# Shaping a minibinder against a DUF5615 domain-containing protein

The target, a DUF5615 domain-containing protein from a Thermoproteota archaeon: MVKTKTKKAKKRYLTLFFFDRTVPRELYYSIQRRLNIMGYGAVWQPNSAIKNVRSYEKIIEYCIRRDIRVIATFDKKFEYTTADMERKIKILKLKGGRQKTINKIIGKLFQVYHALKQVES

The starting minibinder, 73 residues long: HYTPQQRAAIKEAKYMLRFYKKEEVLGLEDGDSVTYAFVIELLRPVLAKLGMPPEQLEEVLAEIAAEIEAEFQ

This is the structural model for those sequences.
């Protein structure tokens, strides 16, 4: 169904995903473009208000405040700082690769989000 | 029929479905992998968010699934 009027009604992306500074710029933008096509948004830490924040706790708290549900990172040391956080947001640890990895990263982002949603219901 | 956003999302979704269907056919799935069936279910909330009515949504999902399945016959 097409909207009867599309005047300046820009669709806002549902921003569920955060990519910390360990995620390379080109990888982030490749994934972000495909997420946007599907109606979802993402934040890359270097493009955010917390670009200079290094505390895992503060990064996680920033994400929770904005209803971001998944943090994707190559940082093996990225971990929850309180037990309560794991029920509110998921950390997806990424592994290297290129084209095949991008499809799997996207699938994993949604899989992890879906698992979190099921716990909340 | 489809809005430009819906058409783009369907094309992206088919690209993902072909990737995961190929992995399923080749036996490359494992316990931590996203499955073809999961990606099919992912499409429902995506298309609904983009304004597809429920009746159209189920018909479109069936058509997409049939198309991909036929490609791997």
């Amino acid at each position: 169904m097409v909207k009867t009027k599309t005047k300046k009604a820009k669709k806002r992306y549902l921003t569920l995903f955060f990519f910390d500074r360990t995620v390379p710029r080109e990888l982030y933008y490749s994934i972000q473009r495909r997420l946007n096509i599907m109606g979802y948004g993402a934040v890359w830490q270097p493009n955010s208000a917390i670009k200079n924040v290094r505390s895992y706790e503060k990064i996680i708290e920033y994400c929770i405040r904005r209803d971001i549900r998944v943090i994707a990172t190559f940082d093996k040391k990225f971990e929850y700082t309180t037990a309560d956080m794991e029920r509110k947001i998921k950390i997806l640890k990424l592994k290297g690769g290129r084209q095949k990895t991008i499809n799997k990263i996207i699938g994993k982002l949604f899989q992890v989000y879906h698992a979190l949603k099921q716990v909340e219901s | 029929h489809y809005t430009p956003q819906q058409r783009a999302a369907i094309k992206e979704a088919k690209y993902m479905l072909r990737f995961y269907k190929k992995e399923e056919v080749l036996g490359l799935e494992d316990g931590d992998s996203v499955t073809y069936a999961f990606v099919i279910e992912l499409l429902r909330p995506v298309l609904a968010k983009l304004g597809m009515p429920p009746e159209q949504l189920e018909e479109v999902l069936a058509e997409i699934a049939a198309e991909i399945e036929a490609e791997f016959q």

The site combines nonpolar target residues, including Ile37, Met38, Ile106 and Phe110, with positive charges at Arg34, Lys104 and Lys108. The binder meets it with two helices and the loop between them. All structures and binding effects here are computed, so they are plausible estimates rather than measurements. Each round tests one mutation against the current lead, the best design so far.

## Round 1: F19K

Problem: What happens when lysine replaces Phe19 in the binder's first helix?

Solution: Predicted affinity falls sharply. Phe19 rests against the target's Lys100, Asn103 and Lys104, whereas the variant cannot be placed reliably. Losing the ring and adding positive charge near lysines may both contribute.

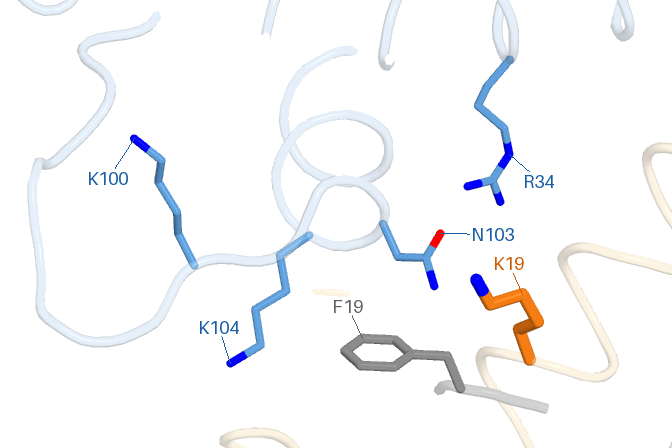
F19K, with the old side chain gray, the new one orange, and target residues Arg34, Lys100, Asn103 and Lys104 blue. Here and below, any dashes link polar atoms that lie close in one sampled model; the text follows the consensus of the predictions, so the two can differ.

## Round 2: D32A

Problem: How does alanine fare in place of the binder's loop residue Asp32?

Solution: It is predicted to impair binding. Asp32 makes a backbone hydrogen bond to target Lys108, while Ala32 only grazes Gln111. The binder shifts, and new contacts with target Met38, Gly107 and Phe110 apparently do not compensate.

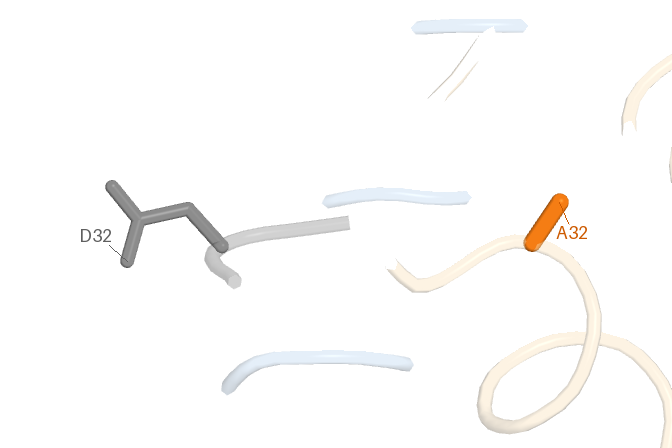
D32A, with the old binder laid onto the new pose.

## Round 3: Y20F

Problem: What if Tyr20, in the binder's first helix, loses its hydroxyl?

Solution: Predicted affinity rises, and Y20F is carried forward. Tyrosine hydrogen-bonds to the backbone of target Asn103; phenylalanine instead lies against Asn103 and Lys104. In this design, the packing seems worth more than the bond.

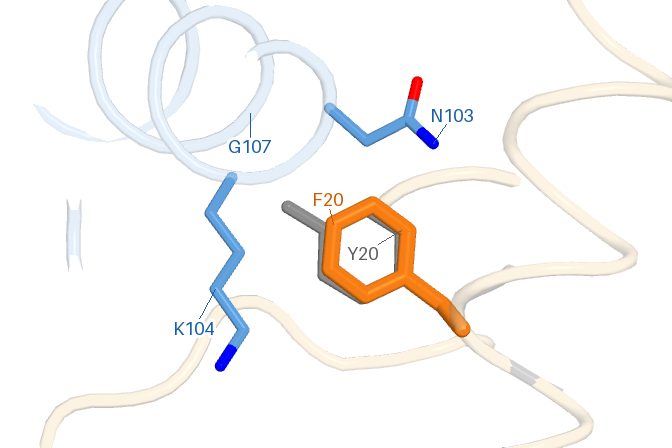
Y20F beside target Asn103, Lys104 and Gly107.

## Round 4: T35P

Problem: What does proline do in place of Thr35 in the binder's loop?

Solution: It is predicted to impair binding severely. Thr35 has no consistent partner, and Pro35 merely brushes target Gln111. Binder Asp32 loses its bond to Lys108 and Val34 leaves Gln111, although Asp30 gains a salt bridge to target Lys104 and Val46 reaches Tyr40. Proline's rigid backbone probably distorts the loop.

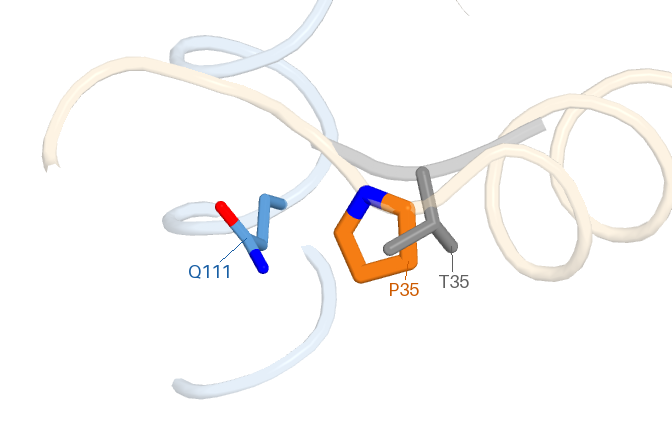
T35P near target Gln111.

## Round 5: F19L

Problem: How does leucine compare with the binder's Phe19?

Solution: Predicted affinity drops steeply. The ring's contacts with target Asn103 and Lys104 give way to an uncertain binding arrangement. Leucine is also nonpolar, so the ring's size or flatness probably matters.

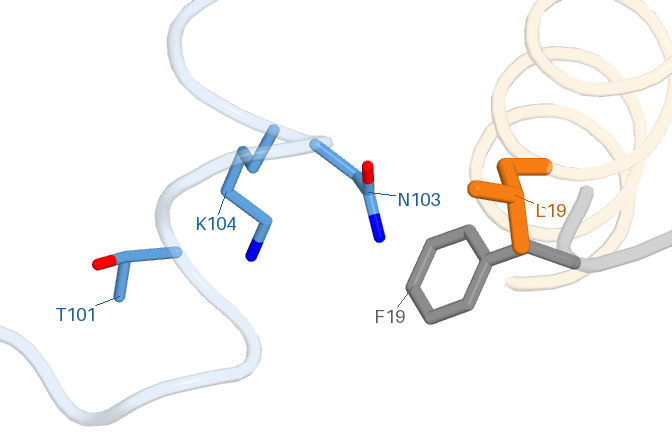
F19L with target Thr101, Asn103 and Lys104.

## Round 6: M16I

Problem: What follows when Met16, in the binder's first helix, becomes isoleucine?

Solution: A large fall in predicted affinity follows. Methionine reaches target Ile106, whereas isoleucine meets Met38 instead. Despite added contacts elsewhere with target Gly107 and Tyr40, the shorter, branched side chain seems a poor fit.

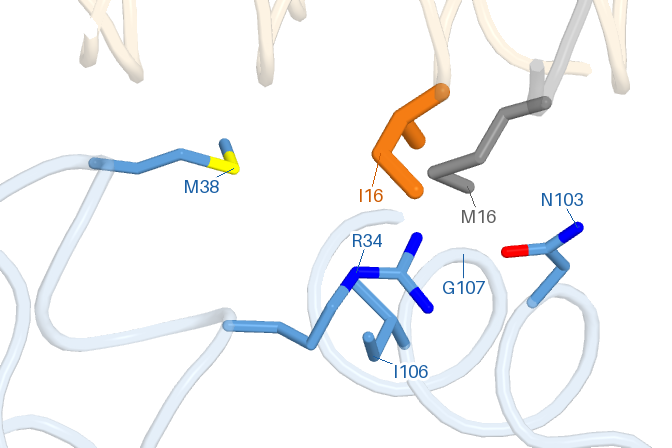
M16I among target residues including Met38 and Ile106.

## Round 7: L43F

Problem: What if Leu43, in the binder's second helix, grows to phenylalanine?

Solution: The mutation is predicted to improve binding and joins the current lead, now Y20F+L43F. Leucine makes no lasting target contact, but the larger ring reaches Met38. This nonpolar packing plausibly outweighs binder Val34's lost contact with Gln111.

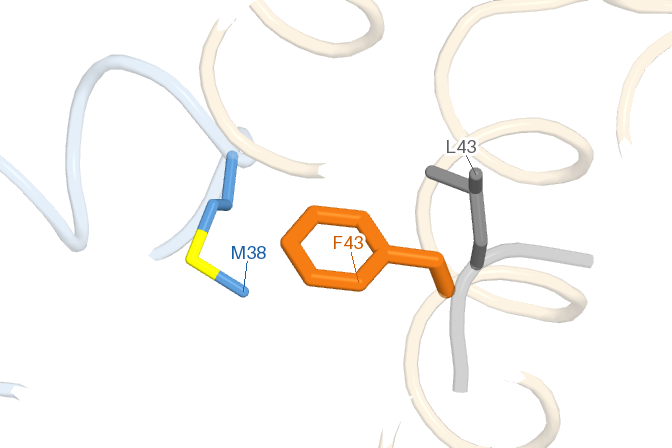
L43F beside target Met38.

## Round 8: F20I

Problem: How does isoleucine serve in place of the binder's Phe20?

Solution: Predicted affinity falls a long way. The ring lies against target Asn103 and Lys104, while isoleucine holds no partner, probably for lack of reach. Binder Leu42 gains contact with Met38, apparently too little to compensate.

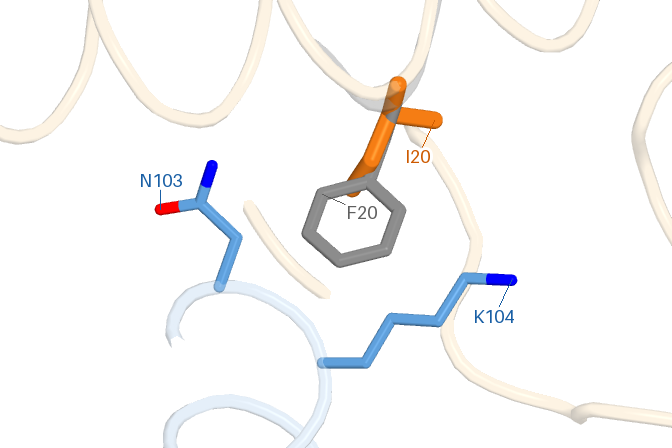
F20I with target Asn103 and Lys104.

## Round 9: M16F

Problem: What does an aromatic ring do in place of the binder's Met16?

Solution: It is predicted to impair binding. Phenylalanine keeps target Ile106 and adds Arg34 and Asn103, so the contacts alone do not explain the loss. Flexible methionine may fit this space with less strain than either replacement.

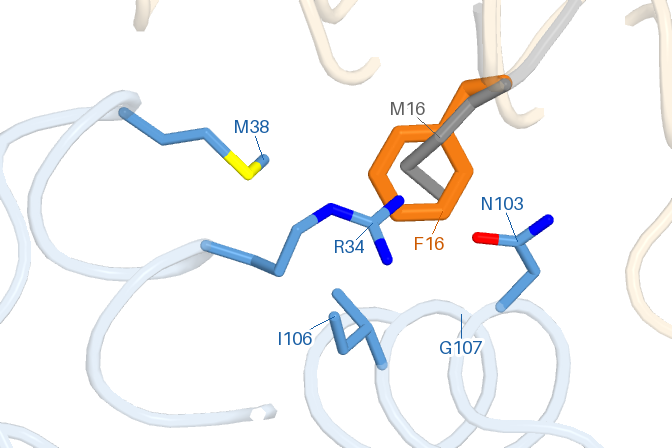
M16F among target residues including Arg34, Asn103 and Ile106.

## Round 10: A8I

Problem: What comes of enlarging Ala8, in the binder's first helix, to isoleucine?

Solution: Predicted affinity hardly moves, and Ala8 stays. A glancing touch on target Ile37 becomes fuller packing, which seems to add little.

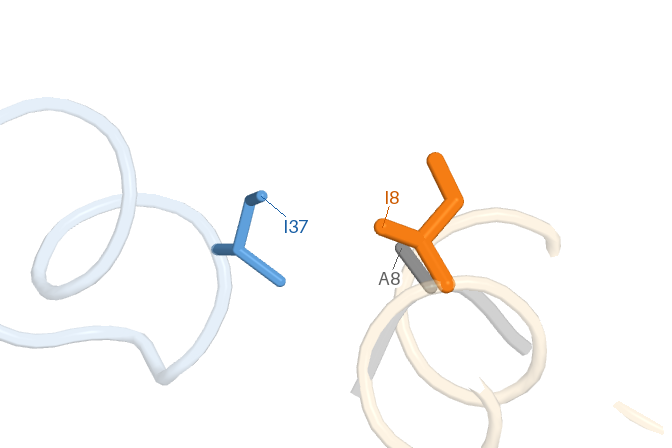
A8I beside target Ile37.

## Round 11: F19K

Problem: How does lysine at binder position 19 fare in the Y20F+L43F background?

Solution: Predicted affinity falls again, though less drastically than in round 1. Phe19 covers target Thr101, Asn103 and Lys104, while lysine only skims Asn103. Lost packing and charge repulsion remain likely causes.

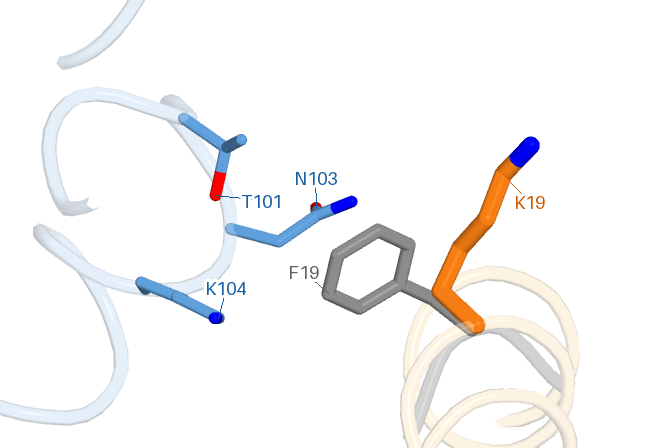
F19K with target Thr101, Asn103 and Lys104.

## Round 12: E23D

Problem: What if Glu23, in the binder's first helix, is shortened to aspartate?

Solution: Predicted binding is about the same, so Glu23 remains. Both acids form a salt bridge with target Lys104, suggesting that this pairing tolerates either length.

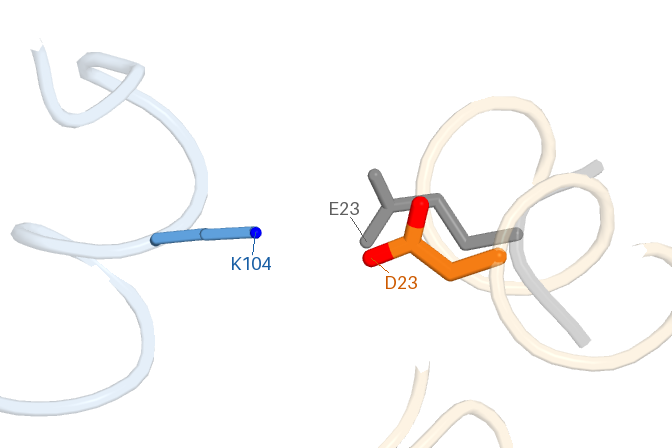
E23D beside target Lys104.

## Round 13: E12A

Problem: What happens when Glu12, in the binder's first helix, is trimmed to alanine?

Solution: Predicted affinity plunges. Glutamate forms a salt bridge with target Arg34 and lies along Arg34, Ile37 and Met38. Alanine scarcely reaches Ile37, though binder Leu42 picks up Met38. Charge and packing disappear together, so either or both may account for the loss.

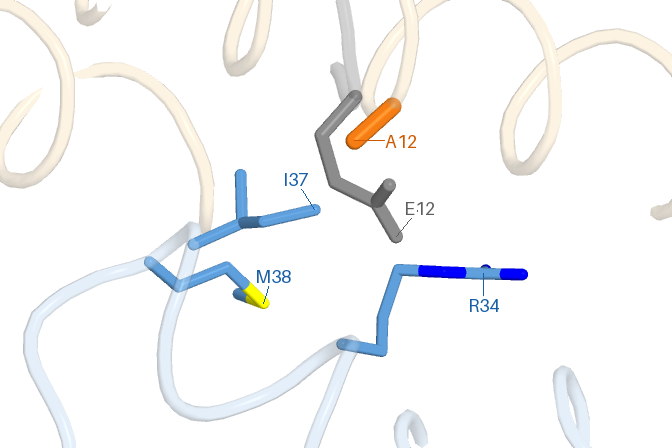
E12A with target Arg34, Ile37 and Met38.

## Round 14: F20Y

Problem: What does restoring tyrosine at binder position 20 do with Phe43 present?

Solution: It leaves predicted affinity roughly level, and Phe20 is kept. Tyrosine retains contact with target Asn103 and bonds to its backbone, but gives up Lys104. Binder Val34 regains Gln111, while Lys49 loses its bond to target Gly39. Phenylalanine's earlier advantage thus seems to depend on context.

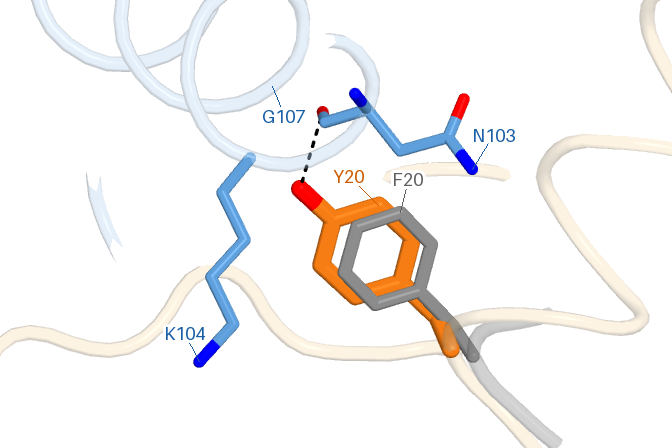
F20Y beside target Asn103, Lys104 and Gly107.

## Round 15: F19Y

Problem: What if the binder's Phe19 gains a hydroxyl?

Solution: Little change in binding is predicted, and the current lead stands. Tyrosine preserves the packing against target Thr101, Asn103 and Lys104 and adds a hydrogen bond to Thr101. That bond may only repay the cost of taking the hydroxyl out of water.

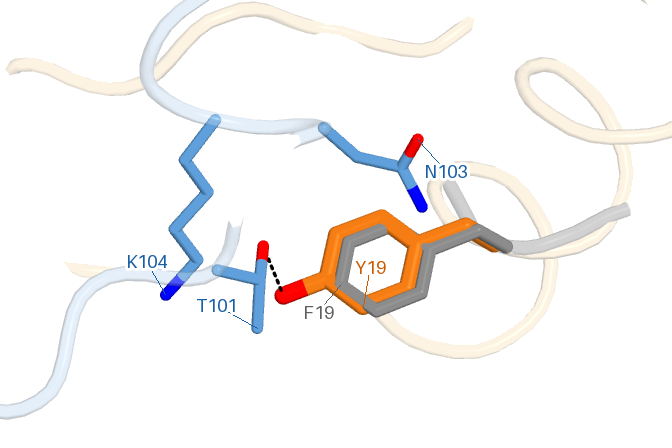
F19Y with target Thr101, Asn103 and Lys104.

## Round 16: I40M

Problem: How does methionine compare with Ile40 in the binder's second helix?

Solution: Predicted affinity holds about steady, so Ile40 stays. Neither side chain consistently meets the target, and a new contact between binder Leu42 and Met38 brings no evident benefit.

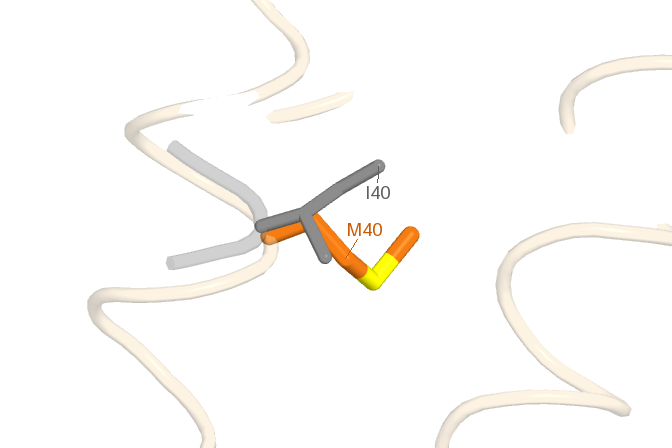
I40M, with no target residue close enough to be drawn.

## Round 17: D32S

Problem: What does serine do in place of the binder's Asp32?

Solution: It is predicted to impair binding greatly. In the current lead, Asp32 forms a salt bridge with target Lys108; with serine, no dependable placement emerges. Together with the alanine result, this suggests that the negative charge helps anchor the loop.

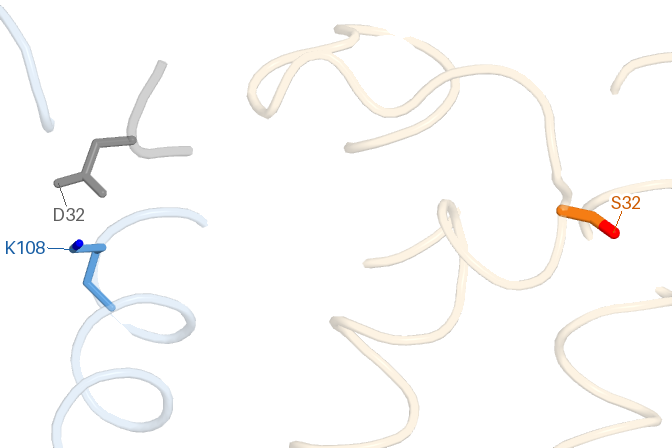
D32S near target Lys108, with the variant laid onto the earlier design's pose.

## Round 18: P45E

Problem: What happens when glutamate replaces Pro45 in the binder's second helix?

Solution: Predicted affinity rises, and P45E is kept. Proline only brushes target Tyr40 and His114, whereas glutamate hydrogen-bonds to His114. Binder Gln5 also bonds to the backbone of target Asn36, and binder Leu42 meets Met38. The new bonds may help, as may removing a proline from a helix.

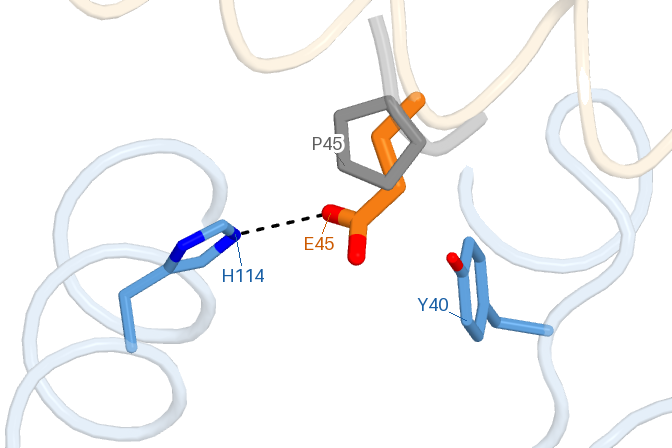
P45E beside target Tyr40 and His114.

## What this target wants from a binder

The best design overall is Y20F+L43F+P45E, with a confidently modelled interface and far better predicted binding than the start.

Its sequence: HYTPQQRAAIKEAKYMLRFFKKEEVLGLEDGDSVTYAFVIELFREVLAKLGMPPEQLEEVLAEIAAEIEAEFQ

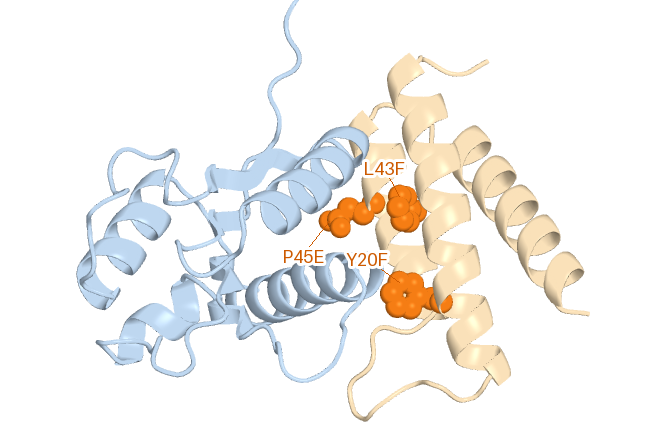
The final complex, with the target pale blue, the binder pale orange, and the side chains changed by Y20F+L43F+P45E as orange spheres.

On the binder's first helix, the predictions favor glutamate at 12 against target Arg34, flexible methionine at 16 against Ile106, and aromatic rings at 19 and 20 over Asn103 and Lys104. Either acid serves at 23, opposite Lys104.

In the loop, they favor aspartate at 32 near target Lys108. On the second helix, they favor phenylalanine at 43 against target Met38 and glutamate at 45 toward His114. Binder Phe38, Leu42 and Val46 add nonpolar packing around target Phe110 and Met38, although no mutation tests them.

The predictions argue against lysine or leucine at 19, isoleucine at 20, isoleucine or phenylalanine at 16, proline at 35, and removing the acids at 12 or 32. Extra contacts alone do not ensure higher predicted affinity: shape and charge appear to decide which ones count.